Engineer: How does a small, acidic protein grip a site that mixes an exposed strand edge, hydrophobic side chains, asparagines and lysines? The target is an ASCH domain-containing protein from Treponema: MKEKPIIFNTEMVKAIMDGRKTQTRRIAKTDKPPYIAGDILYVRETWAQVPNGDYLYKAHSMYKGMKDADFLFSWKPSIHMPKEAARILLEVINIRKERLQNITEADAIAEGAEPYNPFDLKQMPLSLVTCLPNGNKIVKKTYRVGFYKVWQEINEKGKNYDWNSNPAVWVIEFRVKEIKEN

The starting minibinder has 74 residues: MEEEIEFEYGDVDIRIVRVDEDILRILAEIEDDNGDEVVVEETIPPDEFNEETIDSAAEEMESDADQYDEEEEE

Predicted complex (target, then binder):
């Protein structure tokens, strides 16, 4: 069985390990899905290797709140992580194509998002705000808004990849198959 | 003035944030009858910042949340 790579940032890896994240959305540049059900994925994440050869992972709870400058070694980017350093294996359960904005509250929870206050966004879409007759404004604090925040942080500079572009995405549903002890 | 003040007023979580020299933003986070968390915003000038004004704003914003929830029936 050929294992295929998948990259997640540190916060997404934490969400996977916490059992909160069971879906991920990737821009659909073509009609060919990047994976199929039953595929085994090895996770590439921010990592380091110590002199004795052991691997360290930034997502580990012992590094929570630690500044990179205080880390004794040097964190290396996920794109350079060798396959043998990968400790998390995922099994693809399902893959489907959707428009980004069709994400539901249940999907946003499965993405590992957290509820977020729209008034704390850099730029809140007007469609989220209800203006009341007394002049007050009201919004909902939802997981969908939390997903929007993270998506925009990652994709705001991408051509046609931002939320307002409503791009087509592959929705990859997965489960954790194995977490290796390295 | 600090940039942000947080406290509870009854069951309502209040944040007060200075937007600029002339505007304070009062944010009330409220769980509605459907279990949804809603946030209401009211703005006031800094010279109206006092306990009585904040109490009145909190009560008004709680009522706003209740009315908003009724309008979203399925």
């Amino acid at each position: 069985m050929k294992e295929k790579p998948i990259i997640f940032n540190t916060e997404m890896v934490k969400a996977i390990m916490d059992g909160r994240k069971t879906q991920t959305r990737r821009i659909a540049k073509t009609d060919k899905p990047p994976y199929i059900a039953g595929d085994i994925l090895y996770v590439r994440e921010t990592w380091a290797q110590v002199p004795n050869g052991d691997y360290l992972y930034k997502a580990h709870s012992m590094y929570k709140g630690m500044k990179d400058a205080d880390f004794l070694f040097s964190w290396k980017p996920s794109i350079h992580m060798p396959k043998e350093a990968a400790r998390i294996l995922l099994e693809v359960i399902n893959i489907r194509k959707e428009r980004l904005q069709n994400i539901t509250e249940a999907d946003a929870i499965a993405e590992g998002a957290e509820p977020y206050n729209p008034f704390d966004l850099k730029q809140m879409p007007l469609s989220l705000v209800t203006c009341l007759p007394n002049g007050n404004k009201i919004v909902k604090k939802t997981y969908r808004v939390g997903f929007y925040k993270v998506w925009q942080e990652i994709n705001e500079k991408g051509k046609n990849y931002d939320w307002n572009s409503n791009p087509a995405v592959w929705v990859i549903e997965f489960r954790v198959k194995e977490i290796k002890e390295n | 003035m600090e940039e942000e003040i947080e406290f509870e007023y009854g069951d309502v979580d209040i944040r007060i944030v200075r937007v600029d020299e002339d505007i304070l933003r009062i944010l009330a986070e409220i769980e509605d009858d459907n279990g949804d968390e809603v946030v209401v915003e009211e703005t006031i000038p800094p010279d109206e910042f006092n306990e009585e004004t904040i109490d009145s704003a909190a009560e008004e914003m709680e009522s706003d949340a209740d009315q908003y929830d009724e309008e979203e029936e399925e």

Analyst: Its fourth strand pairs with the backbone of target Lys137, Val139 and Lys141, while its helix lies against target Leu132, Asn134 and Asn136. All structures and binding effects here are computed predictions, not experimental findings. Each design is compared with the parent, the best so far.

Engineer: I14V and D20S alter the binder's second strand, where neither original residue steadily touches the target. Does the binder become less sticky?

Analyst: Yes, it is predicted to be less sticky, with no reliable bound pose. The contacts do not explain why.

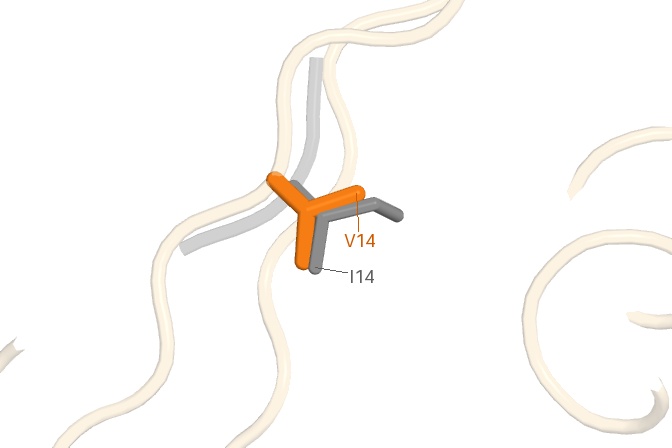
I14V laid onto the parent's pose, with no target residue nearby; close-ups show old side chains gray, new ones orange and target residues blue. Throughout, dashed lines are the polar contacts of just the one model drawn; the discussion ignores those that don't recur across predictions.

Engineer: Binder Glu29, on strand three, hydrogen-bonds to target Asn117, and binder Glu41, on strand four, pairs with target Lys137's backbone. How would you classify E29Q with E41Q?

Analyst: Affinity-reducing, as modelled, and the pose is uncertain. Losing two negative charges may weaken attraction to this lysine-rich site.

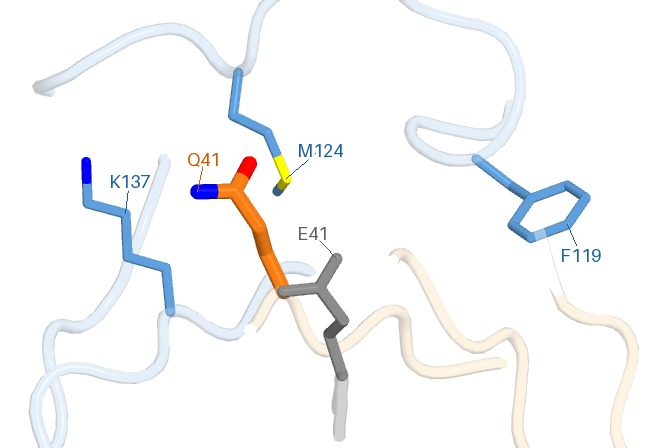
E41Q with target Phe119, Met124 and Lys137.

Engineer: E29V changes that same partner of target Asn117, while E60Q changes a helix residue hydrogen-bonded to target Asn134. Stronger or weaker candidate?

Analyst: Far weaker, the prediction suggests, with no dependable pose. Valine cannot make a side-chain hydrogen bond, though either substitution could be responsible.

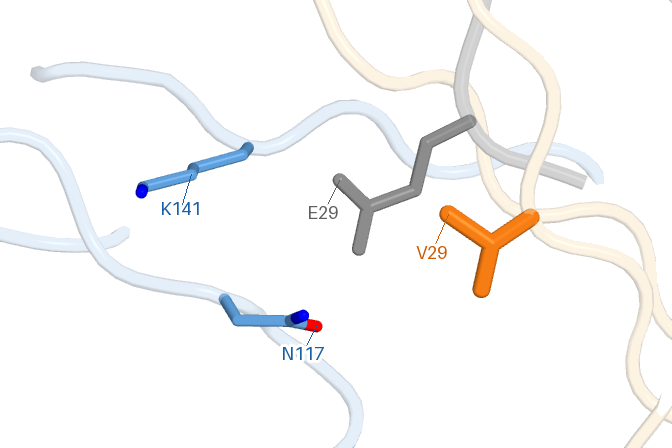
E29V with target Asn117 and Lys141.

Engineer: Asp64, on the binder's helix, rests against target Leu132 and hydrogen-bonds to target Asn134 and Asn136. Does D64N cost stickiness?

Analyst: Yes, the predicted loss is large, and no clear pose emerges. Asparagine is about the same size, so the carboxylate's charge or its two accepting oxygens probably matter.

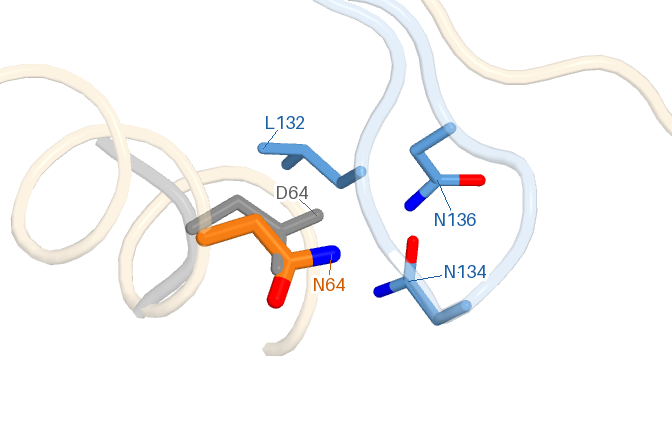
D64N on the parent's pose, with target Leu132, Asn134 and Asn136.

Engineer: Classify L27Y with E29S, on strand three. The leucine touches target Phe119, and the glutamate bonds to target Asn117.

Analyst: Strongly affinity-reducing in the prediction, with placement unresolved. Tyrosine may crowd the ring, or serine may fall short of the asparagine.

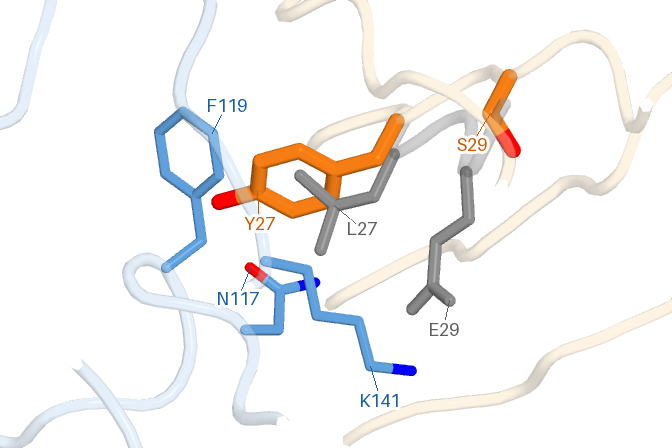
L27Y and E29S on the parent's pose, with target Asn117, Phe119 and Lys141.

Engineer: I30L on strand three and D33S in the following loop replace residues without steady target contacts. Is this candidate stronger or weaker?

Analyst: Stronger, by prediction, and it becomes the parent. Neither new residue steadily touches the target, and binder Glu72 loses its salt bridge to target Lys140, so the contacts leave the gain unexplained.

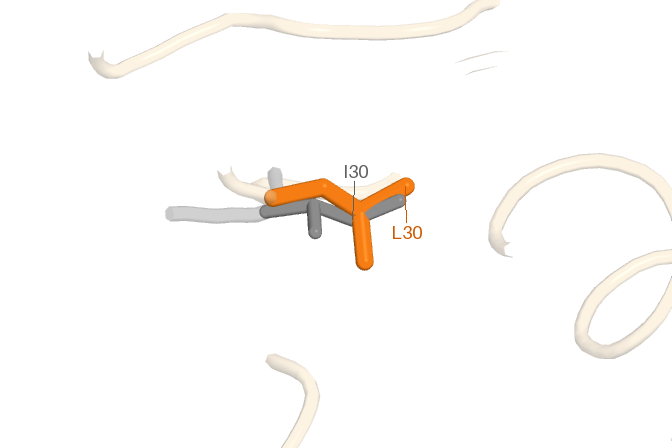
I30L, with the old binder laid onto the new pose and no target residue nearby.

Engineer: D64W puts tryptophan where the helix aspartate meets target Leu132, Asn134 and Asn136. Is the binder less sticky?

Analyst: Yes, much less, as computed, and it lacks a convincing pose. The bulky ring presumably cannot replace aspartate as a hydrogen-bond acceptor.

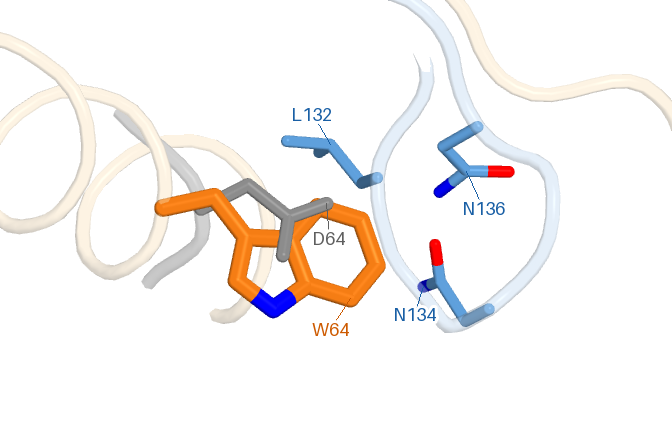
D64W with target Leu132, Asn134 and Asn136.

Engineer: Binder Val39, on strand four, contacts target Pro118 and Phe119 and pairs with target Val139's backbone. How does V39L classify?

Analyst: As sharply reducing predicted affinity, with no settled pose. Leucine is longer and lacks valine's strand-favoring beta branch, so it may disturb both packing and pairing.

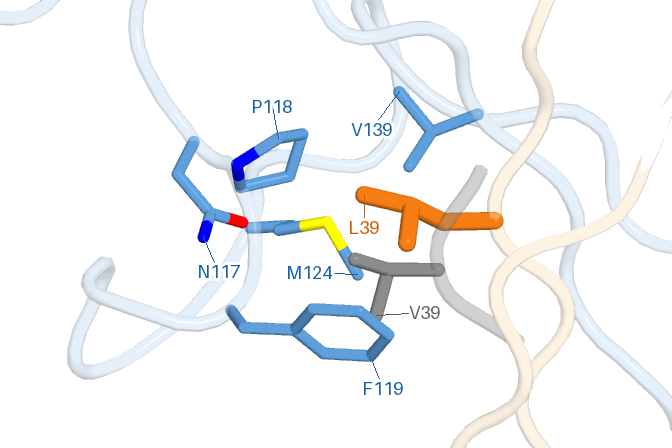
V39L with target Asn117, Pro118, Phe119, Met124 and Val139.

Engineer: D64R replaces the partner of target Asn134 and Asn136, and E70Q a loop glutamate salt-bridged to target Lys140. Stronger or weaker?

Analyst: Expected to be far weaker, with no trustworthy pose. Arginine reverses the charge facing the asparagines, a plausible cause, but neutralizing the glutamate may contribute.

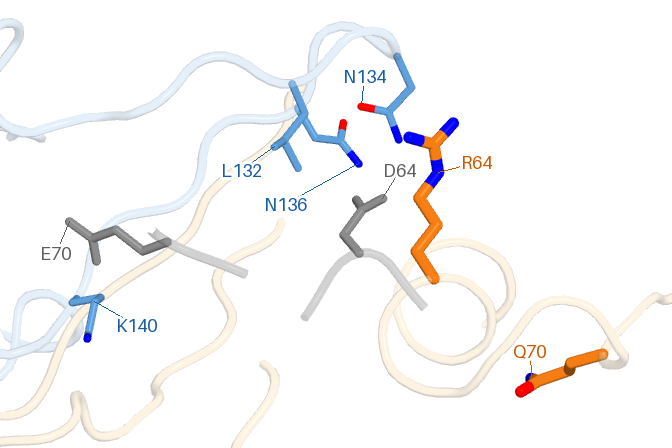
D64R and E70Q on the parent's pose, with target Leu132, Asn134, Asn136 and Lys140.

Engineer: Met61, on the binder's helix, only grazes target Asn136. Does M61N lessen stickiness?

Analyst: Yes, greatly, in the prediction, and the pose is uncertain. That slight contact hardly explains it; perhaps methionine supports the binder's own core.

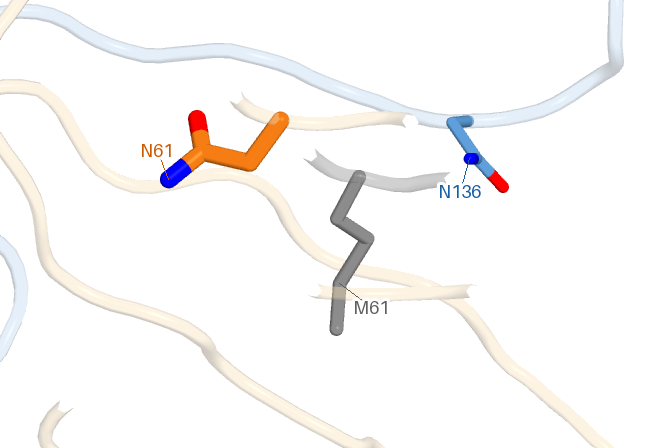
M61N with target Asn136.

Engineer: Classify R25F with D36Y. The arginine, on strand three, hydrogen-bonds to target Lys122's backbone; the aspartate, on strand four, lies against target Lys140 in a salt bridge.

Analyst: Predicted to be strongly affinity-reducing, without a reliable pose. Aromatic rings probably replace those polar interactions poorly, though the two effects cannot be separated.

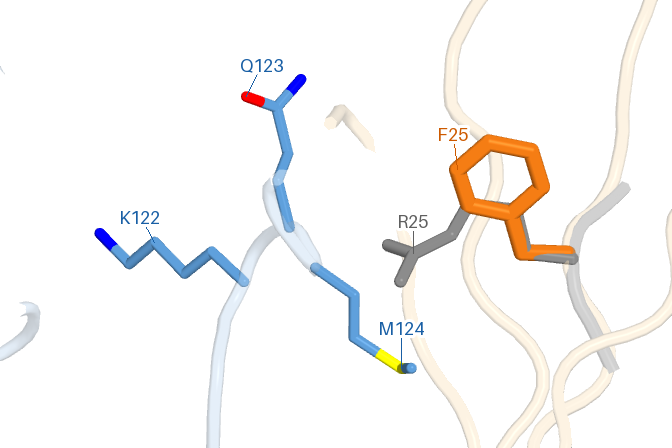
R25F with target Lys122, Gln123 and Met124.

Engineer: Binder Glu6, on strand one, leans against target Phe119. Would E6I be stronger or weaker?

Analyst: Weaker, as modelled, with its placement unclear. Touching a phenylalanine apparently does not mean that a position benefits from a branched hydrophobic side chain.

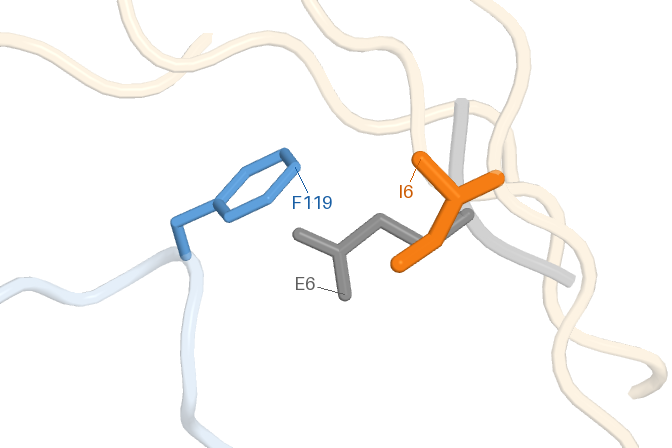
E6I on the parent's pose, with target Phe119.

Engineer: D64Y offers a hydroxyl where the helix aspartate bonds to target Asn134 and Asn136. Less sticky?

Analyst: Yes, far less by prediction, with no firm pose. Asparagine, tryptophan and tyrosine each fare poorly alone here, suggesting a need for the compact carboxylate.

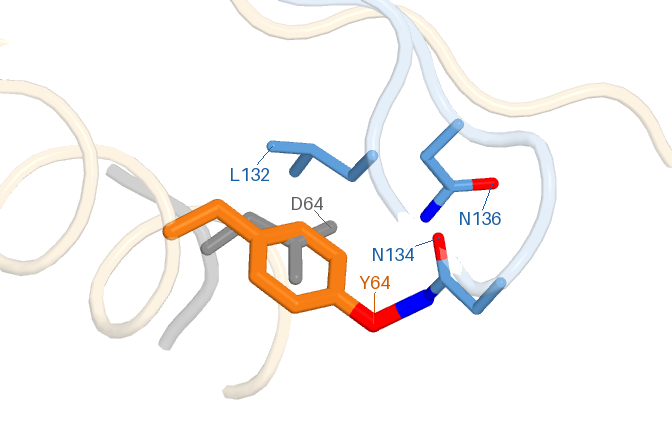
D64Y with target Leu132, Asn134 and Asn136.

Engineer: Binder Tyr68, in the loop after the helix, contacts target Ile138 and Lys140. Which class is Y68F?

Analyst: Affinity-enhancing, as computed, and it is carried forward. The phenylalanine sits against target Thr130 and Ile138. Removing the hydroxyl may let the ring settle better on their nonpolar surfaces.

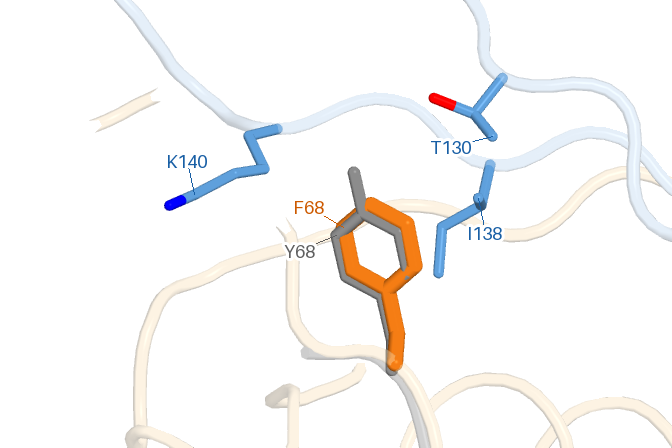
Y68F with target Thr130, Ile138 and Lys140.

Engineer: Binder Asp32, on strand three, just brushes target Lys140. Does D32V make a stronger or weaker candidate?

Analyst: A far weaker one, the prediction says. Valine makes no steady target contact, and binder Phe68 loses touch with target Thr130. A negative charge near the lysine may help even without close contact.

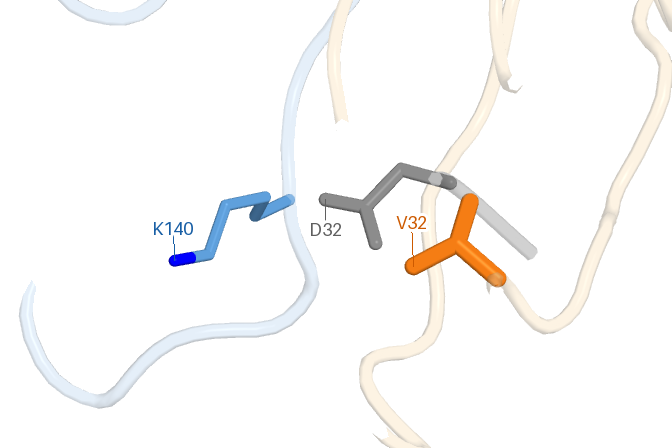
D32V with target Lys140.

Engineer: Binder Asp13, on strand two, touches target Phe119. Binder Glu37, on strand four, meets target Lys141 through backbone pairing, packing and a salt bridge. Do D13W and E37Y together reduce stickiness?

Analyst: Yes, a large drop is predicted, with no dependable pose. Either large ring might crowd the interface.

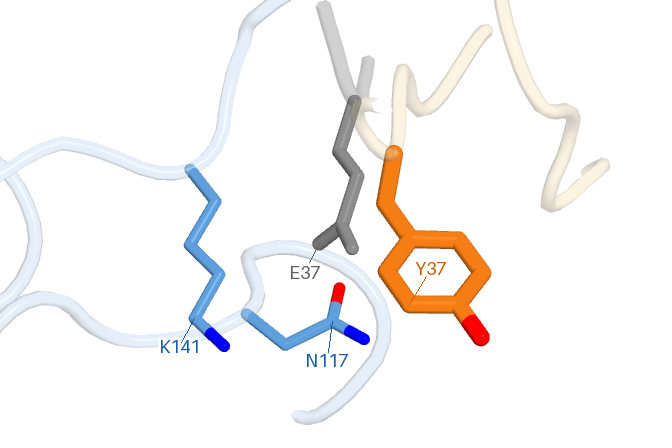
E37Y with target Asn117 and Lys141.

Engineer: Binder Arg15, on strand two, lies against target Phe119 and hydrogen-bonds to its backbone. Classify R15K.

Analyst: Affinity-enhancing in the prediction, so it joins the parent. Lysine keeps both interactions, which leaves no obvious explanation; its slimmer tip may simply fit better.

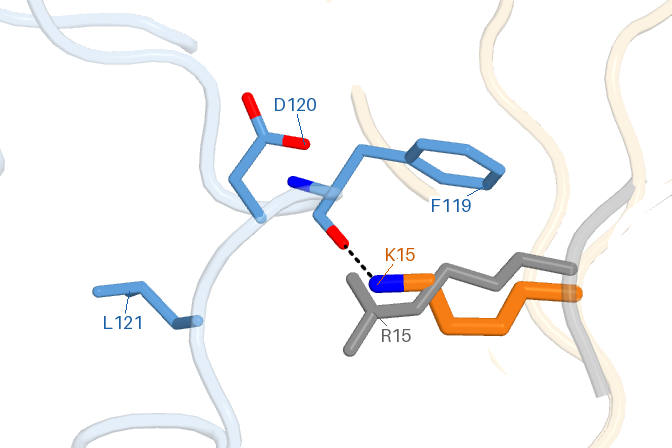
R15K with target Phe119, Asp120 and Leu121.

Engineer: E37L replaces the strand glutamate salt-bridged to target Lys141, and E70K a loop glutamate now resting against target Lys140. Stronger or weaker?

Analyst: Stronger, as predicted, and both are kept. Binder Leu37 retains the backbone bond and packs against target Asn117 and Lys141. Binder Lys70 has no steady contact, while binder Asp32 and Asp69 gain salt bridges to target Lys140. The new packing, the rearranged charges or both could account for the gain.

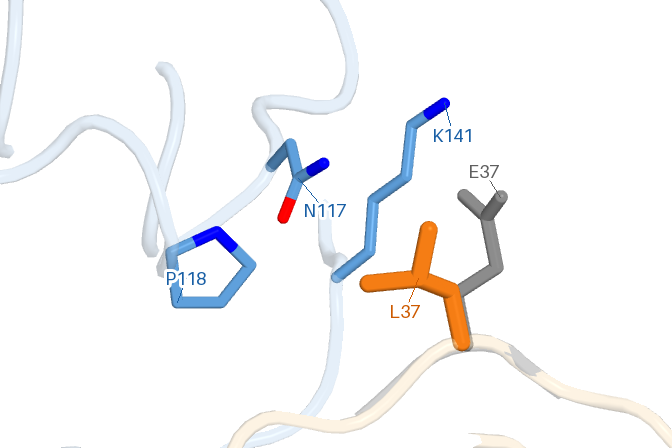
E37L with target Asn117, Pro118 and Lys141.

Engineer: Which design is best overall?

Analyst: The one carrying R15K, I30L, D33S, E37L, Y68F and E70K, which has a confidently modelled interface and is predicted to bind far better than the start: MEEEIEFEYGDVDIKIVRVDEDILRILAELEDSNGDLVVVEETIPPDEFNEETIDSAAEEMESDADQFDKEEEE

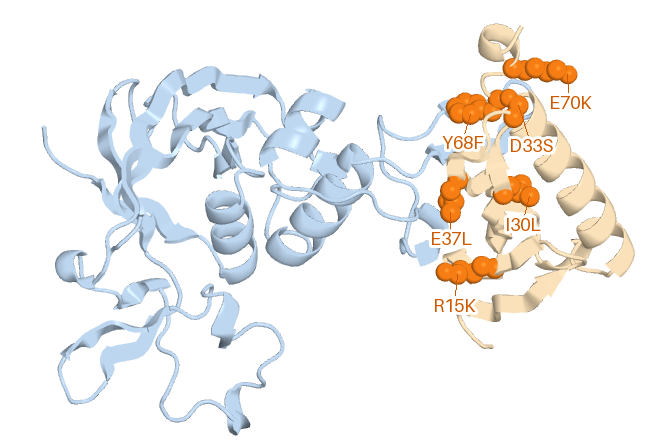
The final complex, with the target pale blue, the binder pale orange and side chains that differ from the start as orange spheres.

Engineer: What does this target want from a binder?

Analyst: The predictions favor a strand that pairs with target Lys141, Val139 and Lys137 through binder positions 37, 39 and 41. Valine suits position 39, and leucine is accommodated at 37. On the binder's helix, the clearest preference is for Asp64, facing target Asn134 and Asn136. Beyond it, binder position 68 favors phenylalanine over tyrosine against target Thr130 and Ile138.

The favored design surrounds target Phe119 with binder Leu27 and Val39 plus the charged Glu6, Asp13, Lys15 and Glu29. It offers target Lys140 acidic partners at binder positions 32, 36 and 69.

Avoid losing the binder's carboxylates at 64 or 32, leucine at 39, isoleucine at 6 and asparagine at 61. The predictions also discourage replacing binder Glu29 or adding aromatic rings at 13, 25, 27, 36 and 37, although that evidence comes only from paired substitutions.